Interviewer: The target is rare lipoprotein A from a Verrucomicrobiota bacterium, or possibly one domain of it. The site mixes two chemistries: several positively charged arginines, and greasy patches of leucine, valine, proline and tyrosine between them. How can one small protein satisfy both? Here are the starting sequences.

Target, rare lipoprotein A: MKTLLLWAAVFTTGMSSAFAAPPPSEGTASWYGEEHRGKLMANGKRFNPDKLTAASWFYPLGAKVRVAVKAPRAPRRSVLVTITDRGPAPELVRGGRIIDLAHAAFRYLAPPDSGLVGVTVEYAR

Starting binder, 86 residues: MRAYLAKNEEHRLYAEVEKKDENTLDVTIYDADSGDDPEDYPELFAFELPIDTPEEVIKAYIMEANMIYSGIEDENAVTVELIKEN

Designer: The starting binder lays a strand, residues 44 to 50, beside the target strand holding Arg76 to Leu80. Backbone hydrogen bonds join the two, and a binder helix covers the neighbouring surface. Everything here, structures and binding effects alike, is a computed estimate that experiments would still have to confirm. A variant becomes the best design so far only if it is predicted to bind more strongly.

Interviewer: The first step pairs p.Ala46Trp, mid-strand, with p.Tyr61Phe on the helix. Would p.Ala46Trp + p.Tyr61Phe hurt how this binder sticks to the target?

Designer: Yes, it's predicted to hurt, and badly. Ala46 shares backbone hydrogen bonds with the target's Ser78, and Tyr61 rests on its Pro75. With both mutations, the model can't place the binder reliably. Trp is far bulkier than Ala, so crowding beside the target strand is a likely cause, though the pair isn't separated.

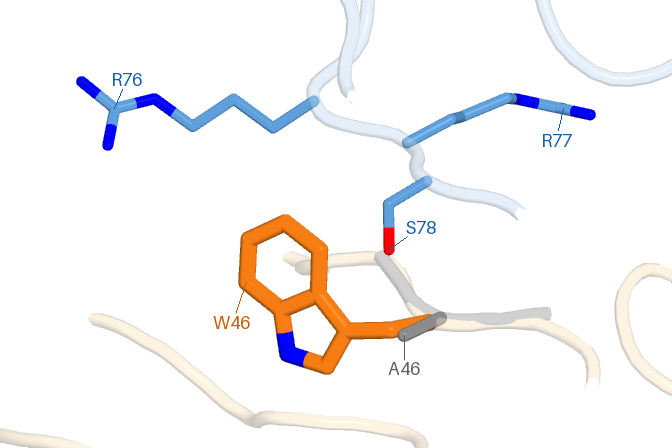
p.Ala46Trp beside target residues Arg76, Arg77 and Ser78, with the old side chain in gray, the new one in orange and the target in blue. Throughout, dashed lines are the polar contacts of just the one model drawn; the text counts only contacts that most of the models share.

Interviewer: Next comes p.Glu43Arg, in the loop before the strand, with p.Ala65Gly on the helix. Could you describe how this variant fares against the best design so far?

Designer: It fares far worse, by prediction. Glu43 forms a salt bridge with the target's Arg66 and also lies against Leu80, while Ala65 only grazes Tyr108. No dependable binding position emerges for the variant. Arg43 would bring positive charge towards positive Arg66, which probably contributes.

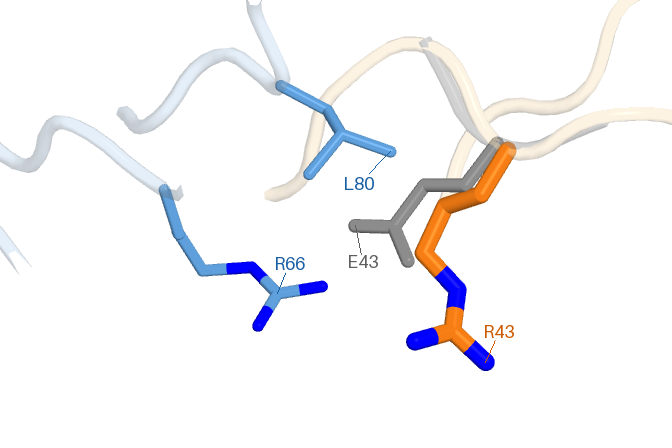
p.Glu43Arg laid onto the earlier design's pose, near target residues Arg66 and Leu80.

Interviewer: Now p.Glu43Arg returns, this time with p.Ala46Tyr. Rank the variant against the best design so far: which binds the target more strongly?

Designer: The best design so far, by a wide margin in the predictions. The double mutant puts both the Arg66 salt bridge and the strand pairing at Ser78 at risk, and its modelled pose can't be trusted. Charge repulsion at 43 and added bulk at 46 are both plausible reasons.

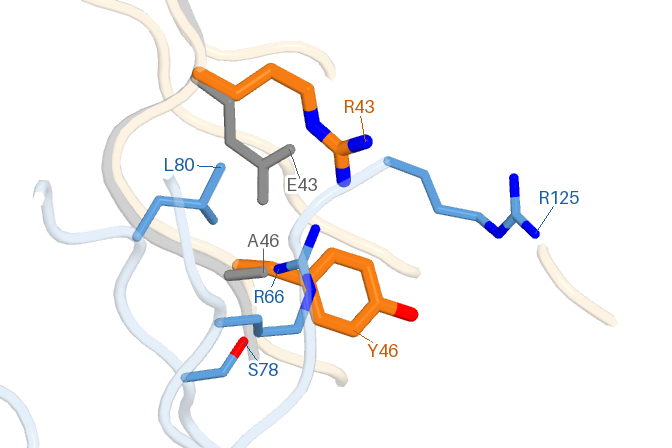
p.Glu43Arg + p.Ala46Tyr, with target residues Arg66, Ser78, Leu80 and Arg125.

Interviewer: The next step is p.Ser34Gly, in a loop, plus p.Phe45Gly on the strand. Is binding preserved, improved or reduced?

Designer: Preserved: the two designs are predicted to bind about equally, so the best one stays. Phe45 packs against the target's Leu52, Val79 and Tyr108, whereas Gly45 makes only slight contact with Ser78, Val79 and Leu80. Residue 34 has no lasting contact before or after. Losing a large aromatic without a clear penalty suggests that Phe45 contributes less than its contacts imply.

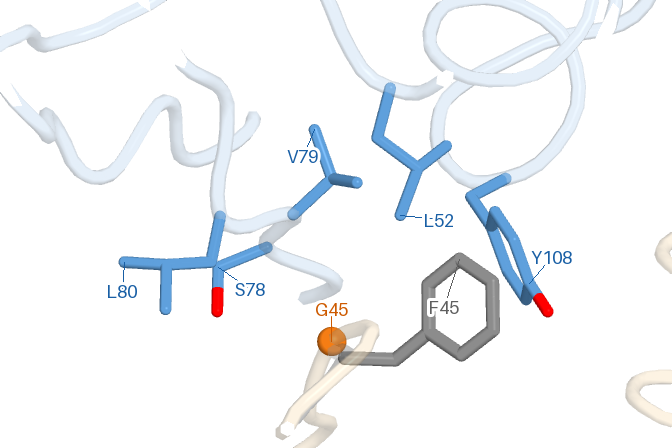
p.Phe45Gly near target residues Leu52, Ser78, Val79, Leu80 and Tyr108.

Interviewer: True or false: p.Glu43Tyr + p.Glu48Ile, one in the loop and one on the strand, would outperform the best design so far?

Designer: False; it is predicted to underperform by a large margin. Glu43 holds the salt bridge to Arg66, and Glu48 pairs backbone to backbone with the target's Arg76. The model finds no convincing pose for the variant. Both mutations remove negative charge from a binder facing several arginines, a likely handicap.

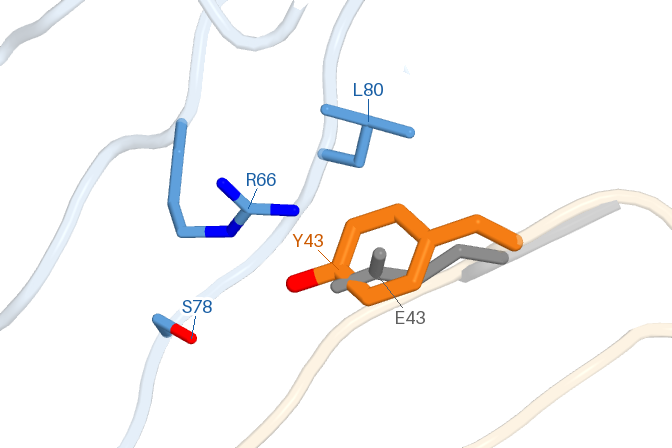
p.Glu43Tyr laid onto the earlier design's pose, near target residues Arg66, Ser78 and Leu80.

Interviewer: Would p.Glu43Met, together with p.Ile68Trp on the helix, hurt how this binder sticks to the target?

Designer: Yes, severely, according to the predictions. Met43 can't replace the salt bridge to Arg66. At 68, Ile packs on the target's Arg107 and Tyr108, and its backbone hydrogen-bonds to Arg107. The variant's placement is too uncertain to show which contacts survive. The lost charge at 43 is one probable reason; the larger Trp68 may be another.

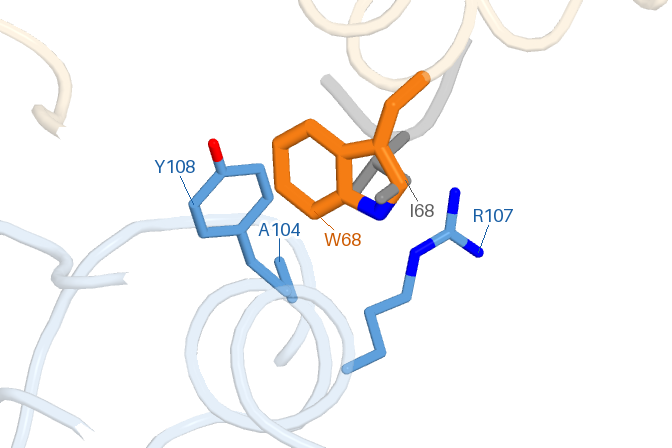
p.Ile68Trp near target residues Ala104, Arg107 and Tyr108.

Interviewer: On the strand, p.Leu44Asp is now combined with p.Phe47Trp. How does this variant fare against the best design so far?

Designer: Far worse, the predictions say. Leu44 packs on the target's Leu52 and shares backbone hydrogen bonds with Leu80; Phe47 covers Pro75 and Arg77. The modelled interface is no longer reliable. A charged Asp suits greasy Leu52 poorly, which may explain part of the loss, but Trp47 could matter too.

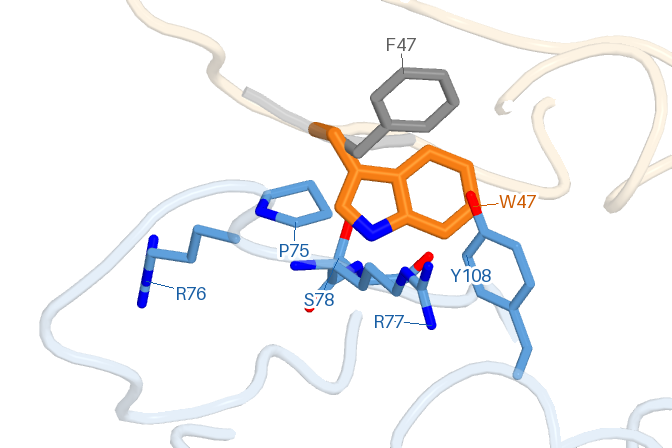
p.Phe47Trp laid onto the earlier design's pose, near target residues Pro75, Arg76, Arg77, Ser78 and Tyr108.

Interviewer: Rank p.Leu44Ile + p.Tyr61Trp against the best design so far: which binds more strongly?

Designer: The best design so far is predicted to bind more strongly. Yet Ile44 keeps both the packing on Leu52 and the backbone pairing with Leu80, and Trp61 touches Arg77 as well as Pro75. The losses lie elsewhere: Leu49 leaves Pro75, Pro50 leaves Ala74, and Ile68 drops its backbone hydrogen bond to Arg107. Larger Trp61 may disturb its surroundings, though the contacts don't prove it.

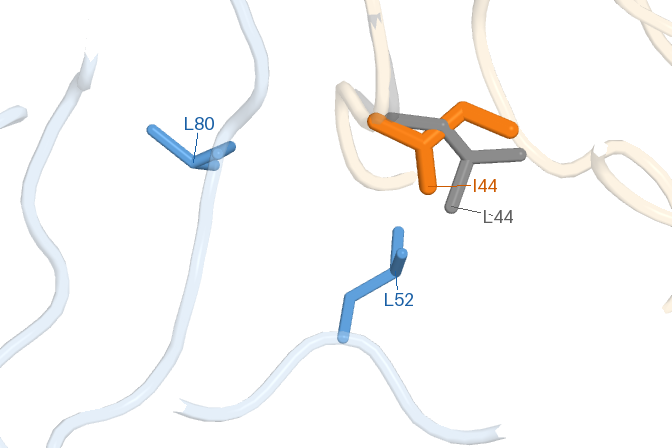
p.Leu44Ile near target residues Leu52 and Leu80.

Interviewer: With p.Glu43Leu + p.Ala46Leu, is binding preserved, improved or reduced?

Designer: Reduced, and heavily, in the predictions. The starting contacts at risk are the Glu43 salt bridge with Arg66 and the Ala46 backbone pairing with Ser78. No pose of the variant earns confidence. Leu43 is greasy but uncharged, so it can't answer Arg66, a plausible share of the problem.

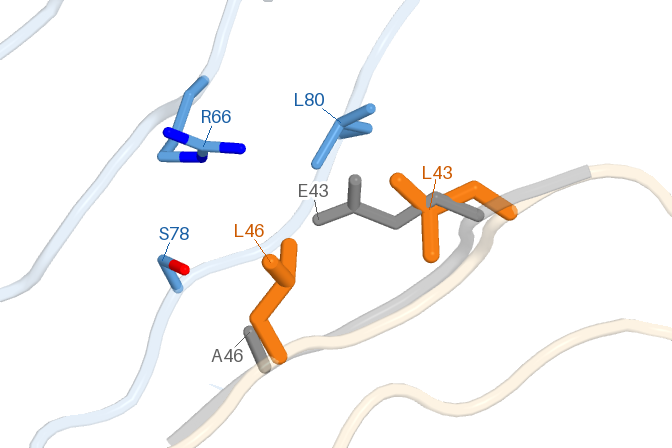
p.Glu43Leu + p.Ala46Leu, with target residues Arg66, Ser78 and Leu80.

Interviewer: True or false: p.Phe47Asp + p.Ile68Lys would outperform the best design so far?

Designer: False; the predicted loss is large. Phe47 normally packs on Pro75 and Arg77, and Ile68 on Arg107 and Tyr108. The variant has no settled position in the model. Lys68 places positive charge near Arg107, and Asp47 gives up greasy surface at Pro75; either could be responsible.

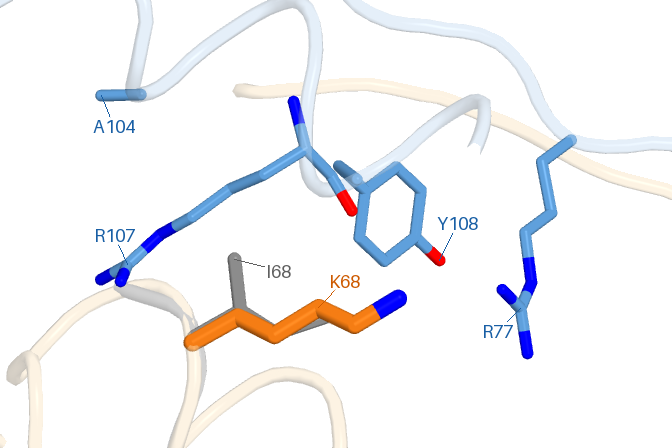
p.Ile68Lys laid onto the earlier design's pose, near target residues Arg77, Ala104, Arg107 and Tyr108.

Interviewer: Would p.Phe45Trp, on the strand, plus p.Glu64Leu, on the helix, hurt how this binder sticks to the target?

Designer: Yes, it's predicted to hurt. The binder also settles in a different place: Trp45 now packs on the target's Phe11 and Met15, and Leu64 on Trp57 and Pro90. Glu64 had formed a salt bridge with Arg77. Two greasy replacements plausibly favour greasy surface elsewhere, but which one drives the shift is unclear.

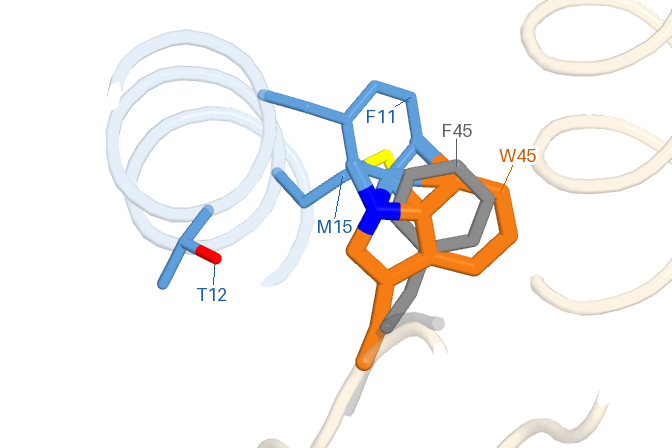
p.Phe45Trp in its new pose, with the old binder laid onto it, near target residues Phe11, Thr12 and Met15.

Interviewer: Next, p.Leu44Trp joins p.Pro50Lys, near opposite ends of the strand. How does the variant fare against the best design so far?

Designer: It fares far worse in the predictions. Leu44 fits against Leu52 and pairs with Leu80, while Pro50 packs on Ala74. With both replaced, the model loses its grip on the interface. Trp44 is greasy like Leu but much bulkier, so size may be at fault, and Lys50 adds positive charge to an arginine-rich site.

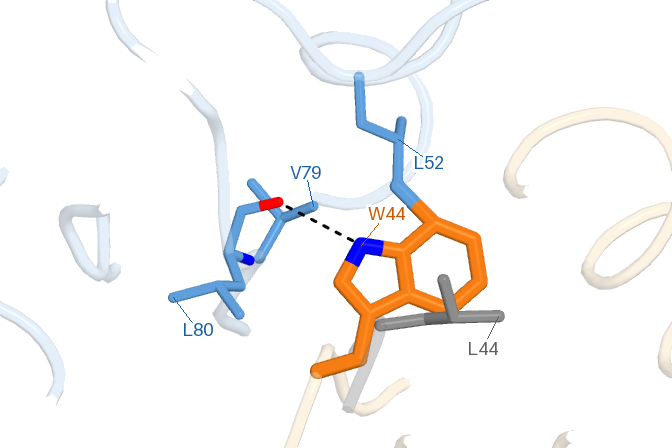
p.Leu44Trp near target residues Leu52, Val79 and Leu80.

Interviewer: Rank p.Phe47Met + p.Tyr69Phe, one on the strand and one on the helix, against the best design so far: which binds more strongly?

Designer: The variant, by a wide margin in the predictions, so both mutations carry forward. Met47 keeps Phe47's contacts with Pro75 and Arg77. Residue 69 has no steady contact with the target before or after. Ala46 gains a backbone hydrogen bond to Tyr108. Flexible, greasy Met evidently suits position 47, but the contacts don't explain so large a gain or divide the credit.

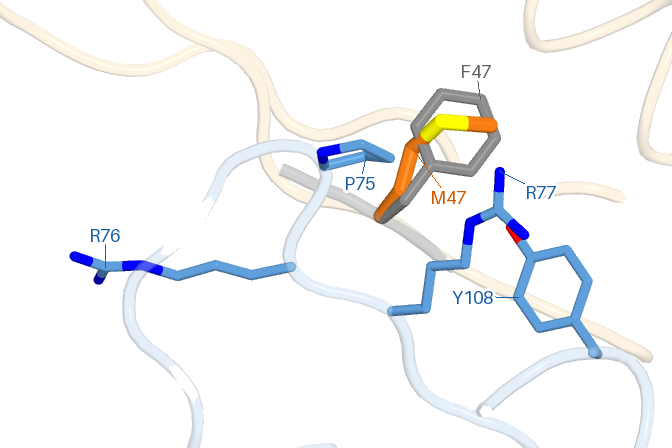
p.Phe47Met near target residues Pro75, Arg76, Arg77 and Tyr108.

Interviewer: Starting from that Met47, Phe69 design, is binding preserved, improved or reduced by p.Glu43Ala + p.Glu64Lys?

Designer: Reduced, with a large predicted loss. Each glutamate holds a salt bridge, Glu43 with Arg66 and Glu64 with Arg77. The variant has no trustworthy pose. Ala43 removes one negative charge and Lys64 reverses another, a poor match for two arginines.

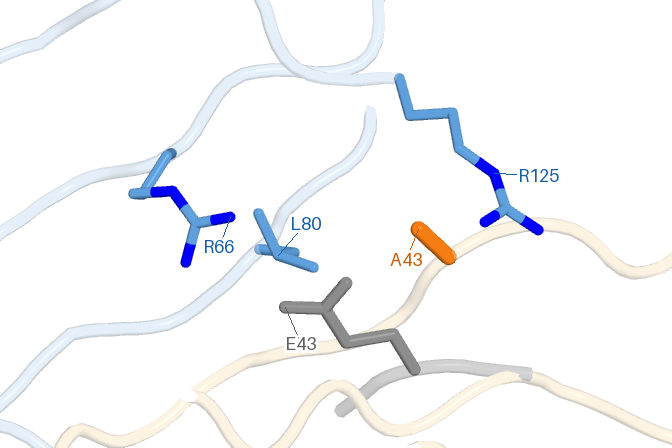
p.Glu43Ala near target residues Arg66, Leu80 and Arg125.

Interviewer: True or false: p.Glu43Lys + p.Ala46Thr would outperform the best design so far?

Designer: False; it is predicted to underperform badly. At stake are the Glu43 salt bridge to Arg66 and Ala46's backbone bonds to Ser78 and Tyr108. The model can't say with confidence where the variant sits. Lys43 would face Arg66 with like charge, a probable contributor; the effect of Thr46 can't be isolated.

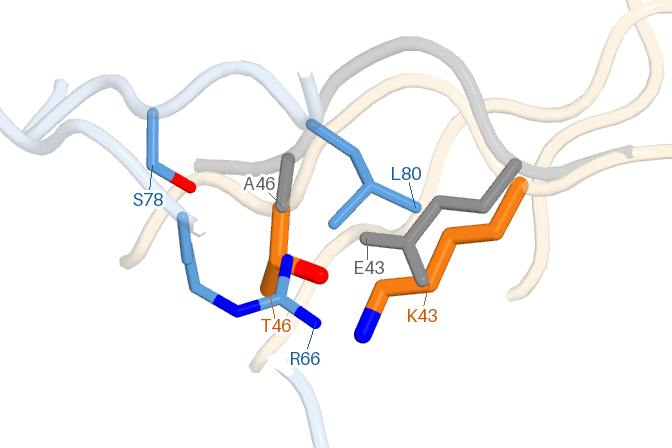
p.Glu43Lys + p.Ala46Thr laid onto the earlier design's pose, near target residues Arg66, Ser78 and Leu80.

Interviewer: Would p.Glu48Asp + p.Glu64Lys hurt how this binder sticks to the target?

Designer: Yes, by a large predicted margin. Glu48 meets Arg76 through its backbone, and Glu64 bridges to Arg77. Again the variant's pose is unreliable. Asp48 keeps its negative charge, whereas Lys64 sets positive against positive Arg77, so the latter is the easier suspect, not a proven one.

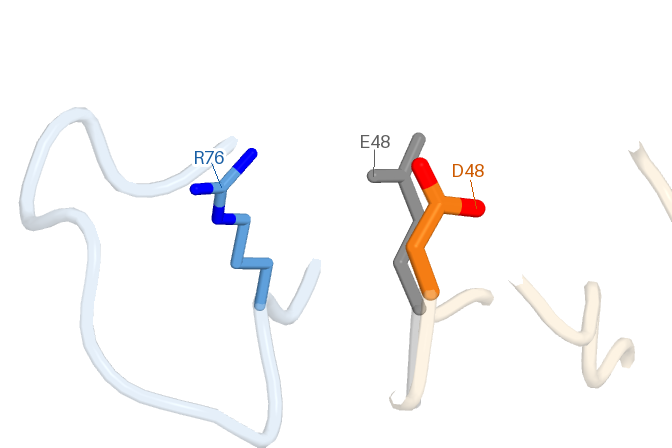
p.Glu48Asp laid onto the earlier design's pose, near target residue Arg76.

Interviewer: Now p.Ala46Glu on the strand is paired with p.Ile68Val on the helix. How does this variant fare?

Designer: Far worse than the best design so far, by prediction, even though many contacts remain. Glu46 gains a salt bridge with Arg66 and keeps the pairing with Ser78, but its backbone bond to Tyr108 goes. Val68 still packs on Arg107 and Tyr108 without the backbone bond to Arg107. Those two losses may matter, yet they don't fully account for so large a drop.

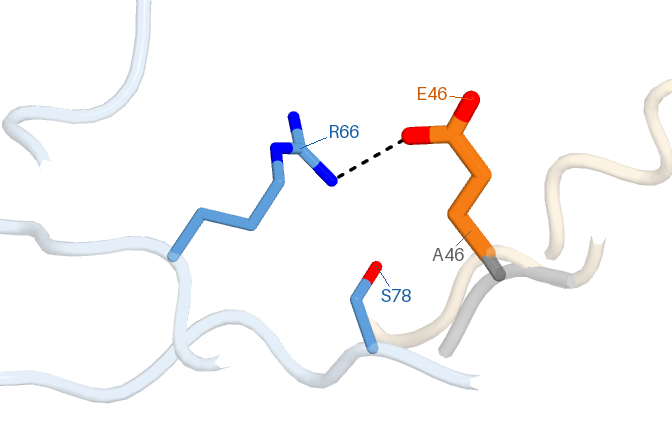
p.Ala46Glu near target residues Arg66 and Ser78.

Interviewer: Rank p.Glu64Gln + p.Ile68Ser, both on the helix, against the best design so far: which binds more strongly?

Designer: Neither; they are predicted to be about equivalent, and the best design stays put. Gln64 swaps the salt bridge with Arg77 for a hydrogen bond. Ser68 keeps the backbone bond to Arg107 and the contact with Tyr108, but no longer packs on Arg107. Ala65 now packs on Tyr108, which perhaps offsets some of the loss.

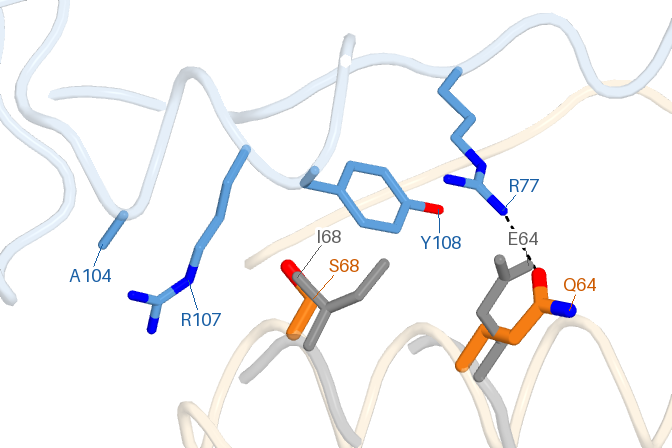
p.Glu64Gln + p.Ile68Ser near target residues Arg77, Ala104, Arg107 and Tyr108.

Interviewer: And p.Phe45Gly reappears, now with p.Tyr61Glu on the helix. Is binding preserved, improved or reduced?

Designer: Improved, plainly though not dramatically, in the predictions, and both mutations carry forward. Gly45 only skims the target, but Phe69 now packs on Leu52, Val79 and Tyr108, the same residues Phe45 covered. Glu61 stays on Pro75 and adds a salt bridge with Arg77. Opposite charge at 61 and a replacement aromatic at 69 plausibly both help; their shares are unknown.

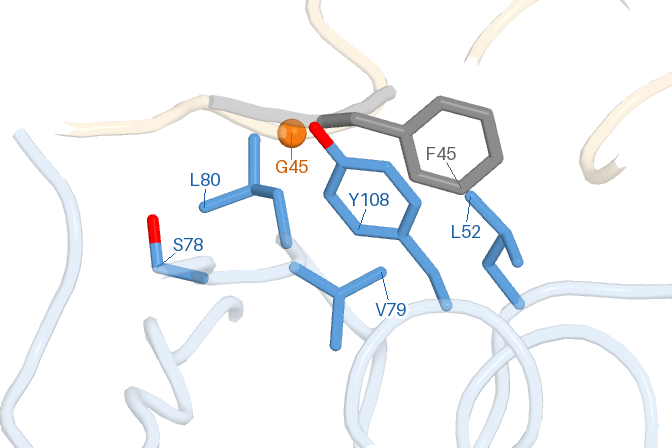
p.Phe45Gly near target residues Leu52, Ser78, Val79, Leu80 and Tyr108.

Interviewer: So which design comes out on top overall?

Designer: This last one. It carries p.Phe45Gly + p.Phe47Met + p.Tyr61Glu + p.Tyr69Phe, and is predicted to bind far more strongly than the starting binder, through a confidently modelled interface.

Final binder: MRAYLAKNEEHRLYAEVEKKDENTLDVTIYDADSGDDPEDYPELGAMELPIDTPEEVIKAEIMEANMIFSGIEDENAVTVELIKEN

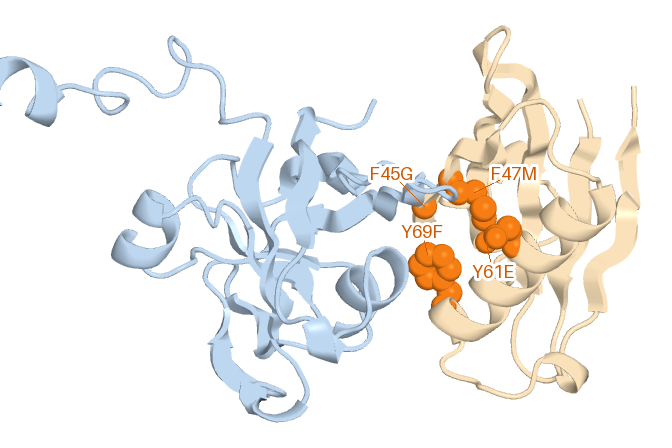
The whole final complex, target in pale blue and binder in pale orange, with the side chains that differ from the starting binder shown as orange spheres.

Interviewer: What, then, does this target want from a binder?

Designer: The predictions favor negative charge facing the arginines. Glu43 answers Arg66, and every replacement tried there, whether positive, greasy or small, comes with a large loss, though always alongside another mutation. Glu61 and Glu64 both face Arg77. Gln64 appears tolerable, while Lys64 features only in steps that fare far worse.

Along the strand, keep the backbone pairing at 44, 46 and 48. Leu44 suits greasy Leu52; Asp and Trp there accompany heavy losses, and Ile a milder one. Small Ala46 is the safest choice, since everything tried in its place coincides with a large drop, again never alone. Glu48 is also best left as it is, although its own role isn't isolated.

For the greasy surface, Met47 covers Pro75 and Arg77, Leu49 and Pro50 extend the contact to Pro75 and Ala74, and Phe69 covers Leu52, Val79 and Tyr108. With Phe69 in that place, Gly45 is enough beside it. Position 68 accepts Ile or, with Gln64, Ser; its backbone bond to Arg107 looks worth keeping. What to avoid is positive charge at 43 or 64, and bulky aromatics at 44 or 46.